The starting design was a 125-residue nanobody directed at a DUF1273 family protein from Ammoniphilus. All structures and binding outcomes here are predictions from modeled complexes, not measurements.

Target sequence: MKTVVLTGHKKQEIGLWGEKHPAFPYLKTAYQRKIVQAIEEGAEWFLCSGGQGLELYSARWLAELRKEYRHIKLAMLLPFFDQEKNWKEDAQELYHEVLAQADYVDYISKREYVQPWQLAQKNKYLIEKSEGLITFFNGVERTYPWYYIMEAKKKQEKEAYKLWVMEPEELQGLVDDLNQGW

Starting nanobody: EVQLVESGGGLVQPGGSLRLSCAASGVTFSDNLMGWFRQAPGKGREFVATHRNYDGTGRTNYADSVKGRFTISRDNAGNSVYLQMNSLRAEDTAVYYCLFGELRSRSGGPVQKYWGQGTQVTVSS

Predicted starting complex, target first:
């Protein structure tokens, strides 16, 4: 397993409006632990499409781990031109910070956003080019990570594909462990 | 041919100051980013500071570890970026790399980025 996709919920899907949200440090810890697990299982490349929310934060959290795991690489495979253009300044700042740290940046649909099929094309492309997926998923269908998970499950019917889905129960267990060490 | 030339590194005592410079030539981007990254021995490259120009508007961003001590600036007329480093600490010891790249590609190809050769900063008694 050499290539793993990073994704997660949009901020509005889970109410994650900023880094001061109480769940933020636990989500960070959960993602970084799964990323390290993937590295230990042979992951060398991590793919991310830079969507606002956990997807983009997960790429930043990967970049932080690169200080200790020097061999891992980040590819930002963006769905279309200018996805960040109308985001608020702090979201644009994070986006460009992550792109600057990426080893590779390119576009899947080589045009501006026109239609929802470009997002479906992006999901299919990333799952097709990878051997695993890391995401938090709250169980709600038709959310941003749900579409990735469905593509990954289709791929699993034909070949090996590693699916690391972190759920609220796992996050709650992490909260308990970190807060109840006594 | 694209060239990035860093300068201004050296040996300095804790609490001292240095000013890094980087000049980029051979390419222009309408929407672009210049910045500084650093790599300590045995570690991976880490973000320090960036300045991005987007639709004529400049924005800066700093890593938390340097905020308040380091200041990034640019020559508006040229492709030069500077890093003023004050209150230097031993943990700032690293090779500092300049970055110049586009913020978005209109060509349909990969987003282009260029790195300098690096300049050594050593903070030691």
């Amino acid at each position: 397993m050499k290539t793993v996709v990073l994704t997660g919920h949009k901020k509005q899907e889970i109410g994650l409006w900023g880094e001061k949200h109480p769940a933020f440090p636990y989500l960070k810890t959960a993602y970084q632990r799964k990323i390290v697990q993937a590295i230990e299982e042979g992951a060398e490349w991590f793919l991310c499409s830079g969507g606002q929310g956990l997807e983009l934060y997960s790429a930043r959290w990967l970049a932080e781990l690169r200080k200790e795991y020097r061999h891992i690489k980040l590819a930002m495979l963006l769905p279309f031109f200018d996805q960040e253009k109308n985001w608020k300044e702090d979201a644009q700042e994070l986006y460009h910070e992550v792109l600057a740290q990426a080893d590779y940046v390119d576009y899947i649909s080589k045009r501006e956003y026109v239609q929802p099929w470009q997002l479906a094309q992006k999901n299919k492309y990333l799952i097709e080019k990878s051997e695993g997926l890391i995401t938090f998923f709250n169980g709600v269908e038709r959310t941003y990570p749900w579409y990735y998970i469905m593509e990954a499950k289709k791929k699993q019917e034909k070949e090996a594909y590693k699916l690391w889905v972190m759920e609220p129960e796992e996050l709650q267990g992490l909260v308990d462990d970190l807060n109840q060490g006594w | 041919e694209v060239q990035l030339v860093e300068s201004g590194g050296g040996l300095v005592q804790p609490g001292g100051s240095l000013r890094l410079s980087c000049a980029a030539s051979g390419v222009t981007f309408s929407d672009n980013l210049m910045g500084w990254f650093r790599q300590a021995p045995g570690k991976g490259r880490e973000f320090v500071a960036t300045h991005r120009n987007y639709d004529g508007t400049g924005r800066t961003n700093y890593a938390d570890s340097v905020k308040g001590r380091f200041t990034i600036s640019r020559d508006n007329a040229g492709n030069s970026v500077y890093l003023q480093m004050n209150s230097l600490r031993a943990e700032d010891t690293a090779v500092y790399y300049c970055l110049f790249g586009e913020l978005r590609s209109r060509s349909g190809g990969p987003v282009q980025k260029y790195w300098g050769q690096g300049t050594q900063v050593t903070v030691s008694s």

Residues are numbered sequentially along each chain, without an antibody numbering scheme, and belong to the nanobody unless marked as the target's.

The nanobody sat against a target helix and a neighboring strand. Framework residues Phe37 and Phe47 covered the helix around target Glu97, Ala100 and Gln101, while Arg52 and Arg59 in CDR2 reached target His96 and Glu89. In CDR3, Val111 paired backbone to backbone with target Val105 in the strand, and Arg104 formed a salt bridge with target Asp82.

The first round introduced Thr57Ser in CDR2 and Gln112Pro in CDR3, where neither original residue had a steady target contact. The variant ranked better and became the current lead. Ser57 only grazed target Glu89 and Pro112 made no lasting contact, but Tyr54 now engaged target Glu84 and Gln92. The benefit was probably indirect, perhaps through loop shape.

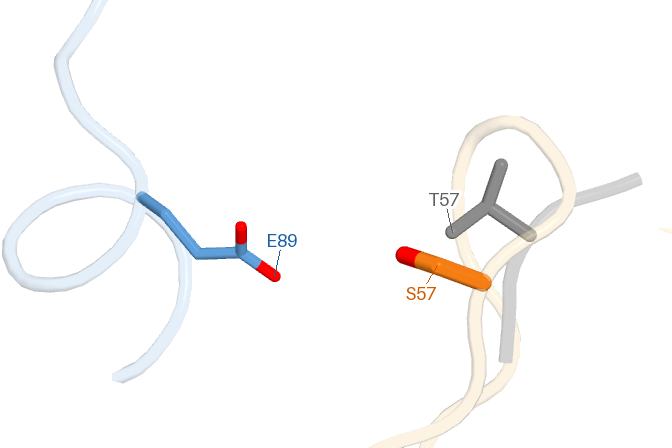
Thr57Ser near target Glu89, with the old side chain gray, the new one orange and target residues blue. The close-ups each come from a single predicted structure, whose polar contacts are dashed; a bond that most other predictions lack is treated as absent in the text.

Next came Arg106Tyr and Val111Leu in CDR3. Arg106 had rested on target Phe81 and formed salt bridges with target Asp82 and Glu112, while Val111 lay against target Val105 and Tyr107. The pair was predicted to bind far more weakly, and no reliable complex emerged. Tyrosine lacks the positive charge, and leucine favors strand geometry less than valine, so either could have been responsible.

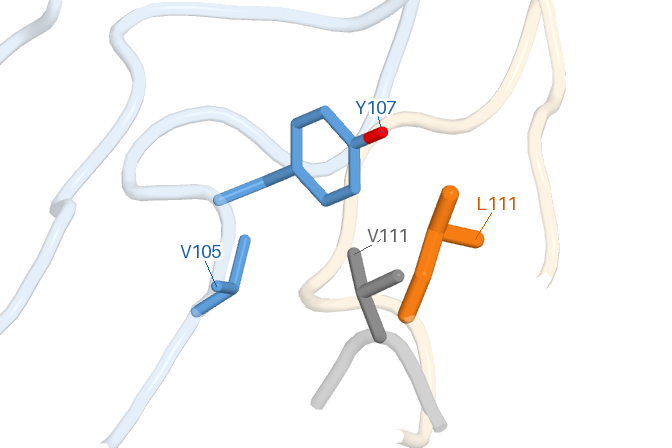
Val111Leu overlaid on the earlier pose, beside target Val105 and Tyr107.

Round three paired Tyr54Leu with Gly109His. Tyr54 had hydrogen-bonded to target Glu84 and also touched target Gln92 and His96, whereas Gly109 merely brushed target Asp106. This variant underperformed badly in silico. Leu54 lost the hydrogen bond, His109 hardly reached target Tyr107, and Pro110 left target Tyr104. Losing tyrosine's broad ring and hydroxyl likely mattered, though replacing a flexible glycine may also have hurt.

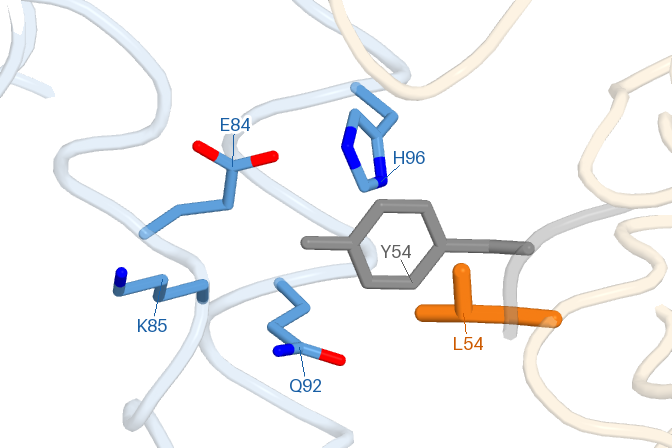
Tyr54Leu among target Glu84, Lys85, Gln92 and His96.

Pro110Leu and Lys113Pro followed in CDR3. Pro110 had leaned on target Tyr104 and Asp106, and Lys113 had hydrogen-bonded to the backbone of target Leu99, Ala100 and Ala102. The mutations were predicted to be strongly deleterious, leaving the binder's placement uncertain. Lysine's amine suits the carbonyls exposed at a helix end, and proline offers no substitute, although the effect of Leu110 could not be separated.

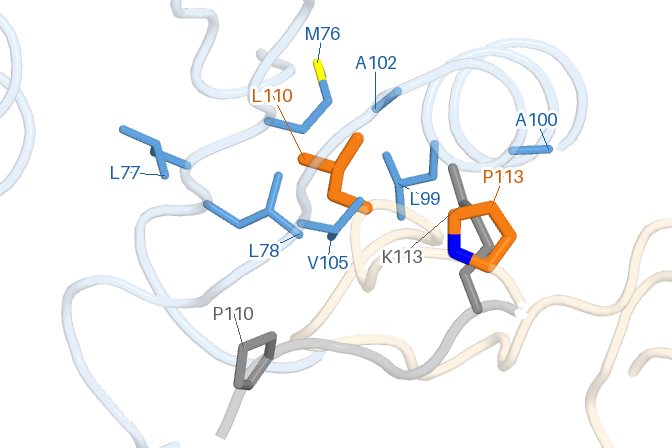
Pro110Leu and Lys113Pro overlaid on the earlier pose, near target Leu99, Ala100, Ala102 and Val105.

Round five tested Arg59Lys and Val111Thr. Arg59 had formed salt bridges with target Glu89 and Glu93, and Val111 held the strand pairing. The design ranked far worse, with no dependable binding mode. Lysine keeps the charge but offers fewer hydrogen-bonding directions, and threonine keeps valine's shape but adds polarity, so one or both positions may be sensitive to fine chemical detail.

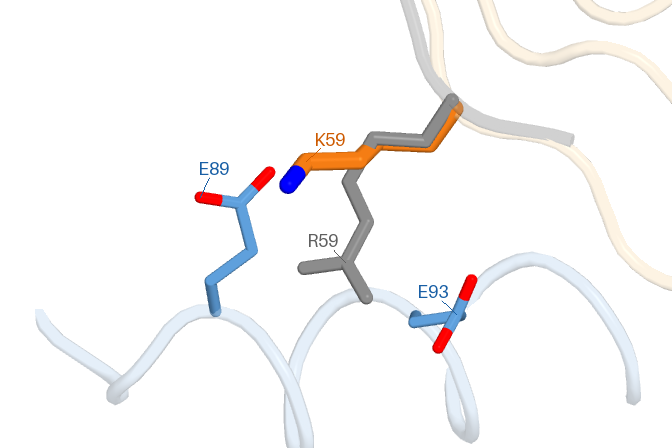
Arg59Lys overlaid on the earlier pose, beside target Glu89 and Glu93.

In round six, Arg106Met and Pro110His replaced the arginine between target Asp82 and Glu112 and the proline on target Tyr104. Predicted binding was much weaker, and the complex could not be modeled with confidence. Methionine has length without charge, and histidine lacks proline's backbone restraint, both plausible costs.

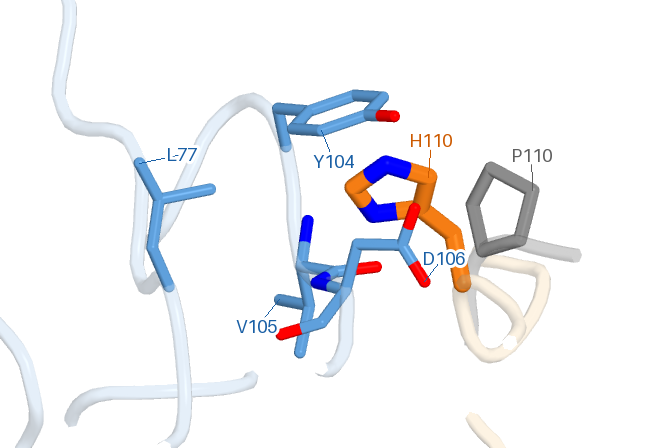
Pro110His overlaid on the earlier pose, near target Tyr104, Val105 and Asp106.

Round seven combined Leu103Trp, Ser105His and Arg106Leu in CDR3. Leu103 had contacted target His96, Ser105 had skimmed target Phe81 and Tyr107, and Arg106 carried its two salt bridges. The trio underperformed by a wide margin in silico and gave no trustworthy orientation. Two larger rings may have crowded the loop as it lost a useful charge.

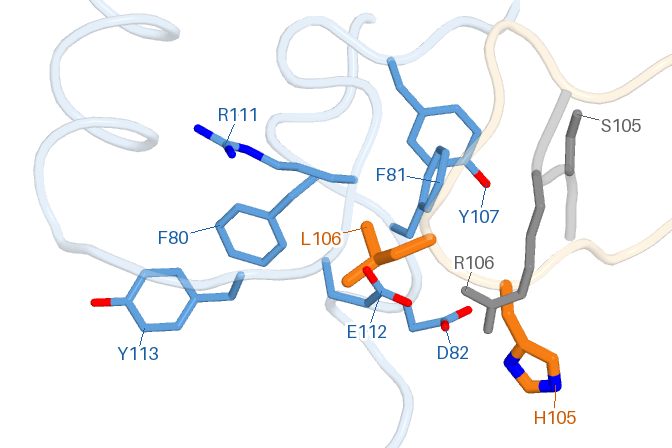
Arg106Leu and Ser105His overlaid on the earlier pose, near target Phe81, Asp82, Tyr107 and Glu112.

Arg59Glu and Arg106Met made up round eight, replacing arginines paired with target Glu89 and Glu93 and with target Asp82 and Glu112, respectively. The result ranked far worse, again without a credible complex. Reversing one positive charge and removing another probably suited this acidic surface poorly.

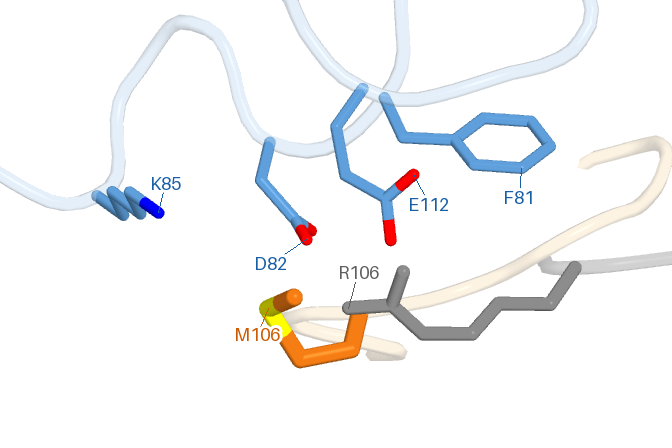
Arg106Met overlaid on the earlier pose, near target Phe81, Asp82, Lys85 and Glu112.

Round nine brought Asp55Gly in CDR2 and Gly101Ile in CDR3, at positions without steady target contacts. The variant was predicted to bind more tightly and became the current lead, retaining the first round's mutations. Gly55 stayed clear of the target, while Ile101 settled against target Leu99. The binder also shifted: Thr50 hydrogen-bonded to target His96, and Phe37 and Phe47 met target Glu97 and Glu93, while the Lys43 salt bridge to target Glu68 disappeared. The new hydrophobic contact, one less negative charge, or both may have helped.

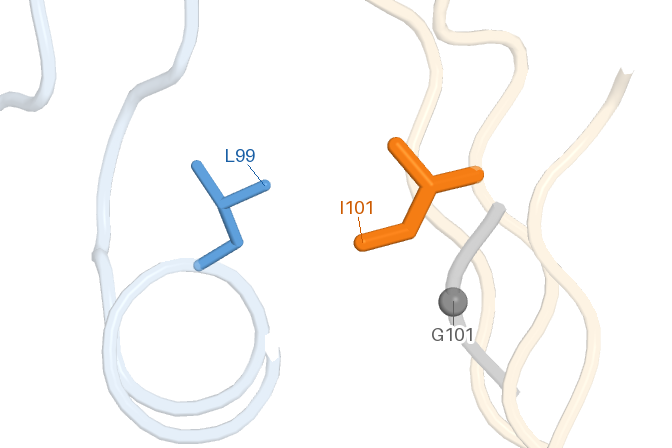
Gly101Ile beside target Leu99.

The tenth round tried Arg59Gln and Lys113Arg. In the shifted arrangement, Arg59 had hydrogen-bonded to target Gln92 and the backbone of target Lys85 and Trp87, while Lys113 still held the helix end. Together the mutations were predicted to be highly deleterious. Gln59 kept its bond to target Gln92 but neither backbone bond, and Arg113 retained only the bond to target Ala102. Glutamine may have been too short, and arginine a poorer fit among the clustered carbonyls.

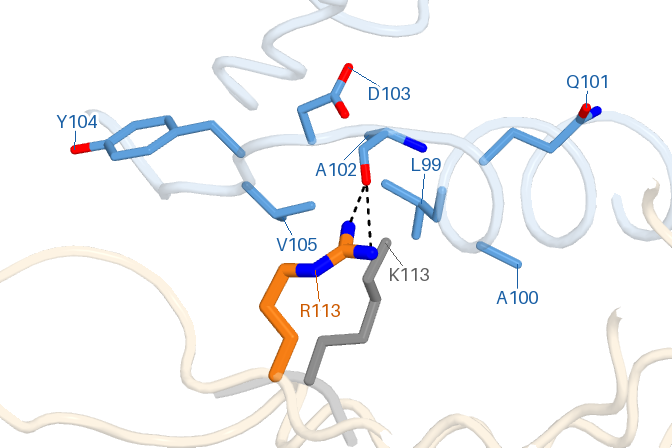
Lys113Arg near target Leu99, Ala100, Ala102 and Asp103.

Round eleven introduced Asn32Asp in CDR1 with Glu102Gly and Ser105Gly in CDR3. Only Ser105 had touched the target, lightly, at Phe81 and Lys110. This design outperformed the current lead in silico and replaced it. None of the new residues made steady contact, and Arg106 actually let go of target Phe81, Lys110 and Glu112, so the contacts did not explain the gain. The glycines may have eased the loop's conformation.

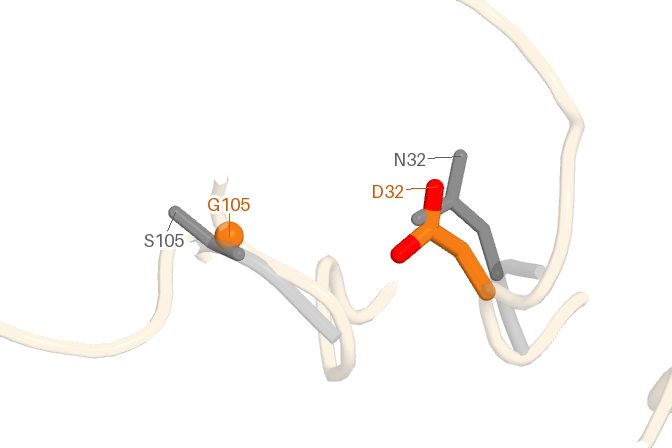
Ser105Gly and Asn32Asp, with no target residue close enough to be drawn.

Arg52Lys, Tyr54Thr and Val111His came in round twelve. Arg52 had formed salt bridges with target Asp82 and Glu84, Tyr54 had covered both along with target Lys85, and Val111 had paired with the strand. The variant ranked much worse. The binder moved, Lys52 turned to target Glu93 and His96, Thr54 lost contact, and His111 gave up the backbone pairing. Loosening both CDR2 and CDR3 likely explained the drop.

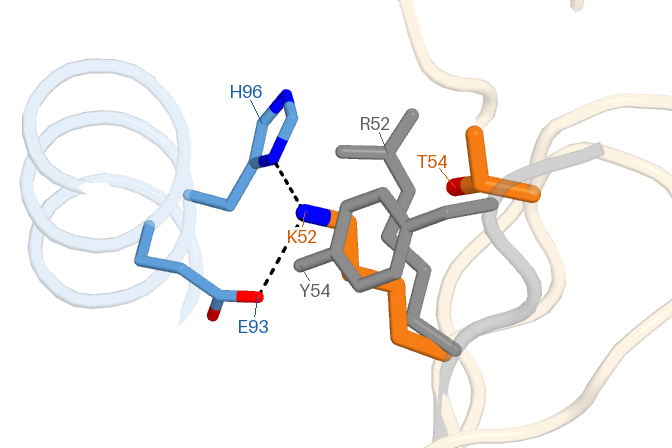
Arg52Lys and Tyr54Thr near target Glu93 and His96, with the old binder overlaid on the new pose.

Round thirteen combined Thr50Leu, Arg104Ser and Ser107Val. Thr50 had hydrogen-bonded to target His96, Arg104 had lain on target Phe81 and paired with target Asp82 and Glu112, and the Ser107 backbone had bonded to target Lys110. The design was predicted to bind more weakly. In a shifted complex, Leu50 met target Ala100, Ser104 had no steady partner, and Val107 only brushed target Lys110. The new hydrophobic contact apparently could not repay the lost polar ones.

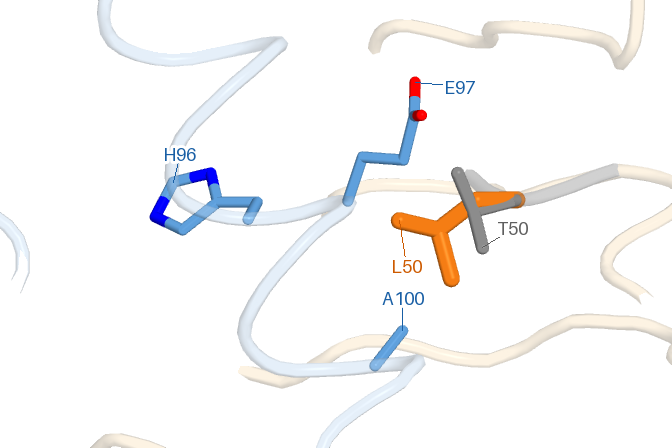
Thr50Leu near target His96, Glu97 and Ala100, with the old binder overlaid on the new pose.

In round fourteen, Arg52Lys and Tyr54Asp altered the two residues gripping the target loop at Asp82 and Glu84. In silico, the variant underperformed heavily. Lys52 preserved both salt bridges, but Asp54 made no lasting contact. The missing ring was a likely cost, perhaps compounded by placing an acid near acids.

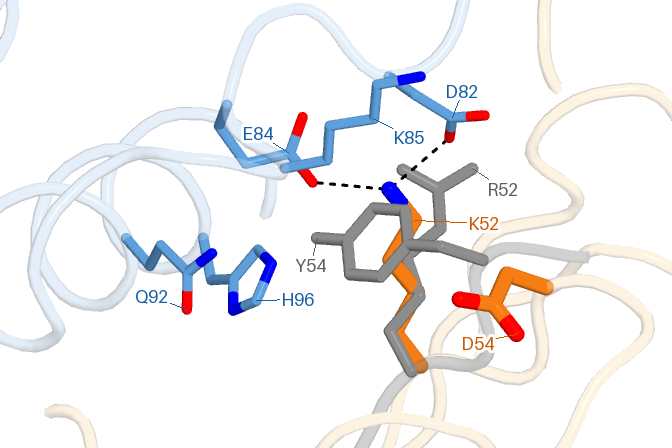
Tyr54Asp and Arg52Lys near target Asp82, Glu84 and Lys85.

Round fifteen put Arg52Lys with Tyr54Gln, replacing the same two contacts to target Asp82 and Glu84. It ranked far worse. Lys52 again kept the salt bridges, while Gln54 scarcely reached target Lys85. Since neutral glutamine also fared poorly, repulsion alone seemed insufficient. Loss of tyrosine fitted every variant at this position, although Arg52Lys was never tested alone.

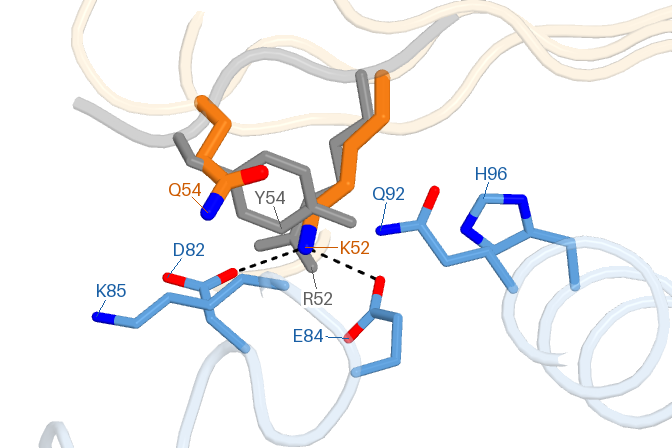
Tyr54Gln and Arg52Lys near target Asp82, Glu84 and Lys85.

The best design overall was that of round eleven, which ranked far better than the start and had a confidently predicted interface. It carried Asn32Asp, Asp55Gly, Thr57Ser, Gly101Ile, Glu102Gly, Ser105Gly and Gln112Pro.

Final nanobody: EVQLVESGGGLVQPGGSLRLSCAASGVTFSDDLMGWFRQAPGKGREFVATHRNYGGSGRTNYADSVKGRFTISRDNAGNSVYLQMNSLRAEDTAVYYCLFIGLRGRSGGPVPKYWGQGTQVTVSS

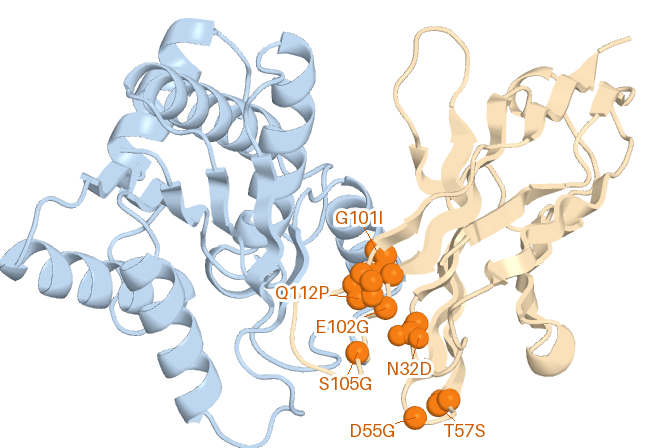
The final complex, with the target pale blue, the binder pale orange and side chains that differ from the start as orange spheres.

Because mutations always came in groups, the preference at any one position remains an inference. For the target's acidic patch of Asp82, Glu84 and Glu112, the predictions favored Arg52 and Arg104, with the ring and hydroxyl of Tyr54 alongside and Arg59 reaching the nearby backbone. Along the helix, they favored Phe37 and Phe47 for packing, a small hydrogen-bonding Thr50 at target His96, hydrophobic Ile101 and Leu103 at target Leu99, and Lys113 at the terminal carbonyls. At the strand, they favored Pro110 followed by nonpolar, beta-branched Val111.

The predicted gains came from changing residues with little or no target contact while keeping these anchors. The predictions argued against stripping positive charge from the acidic surface, shrinking Tyr54, disturbing the strand pairing, or assuming that lysine and arginine are interchangeable.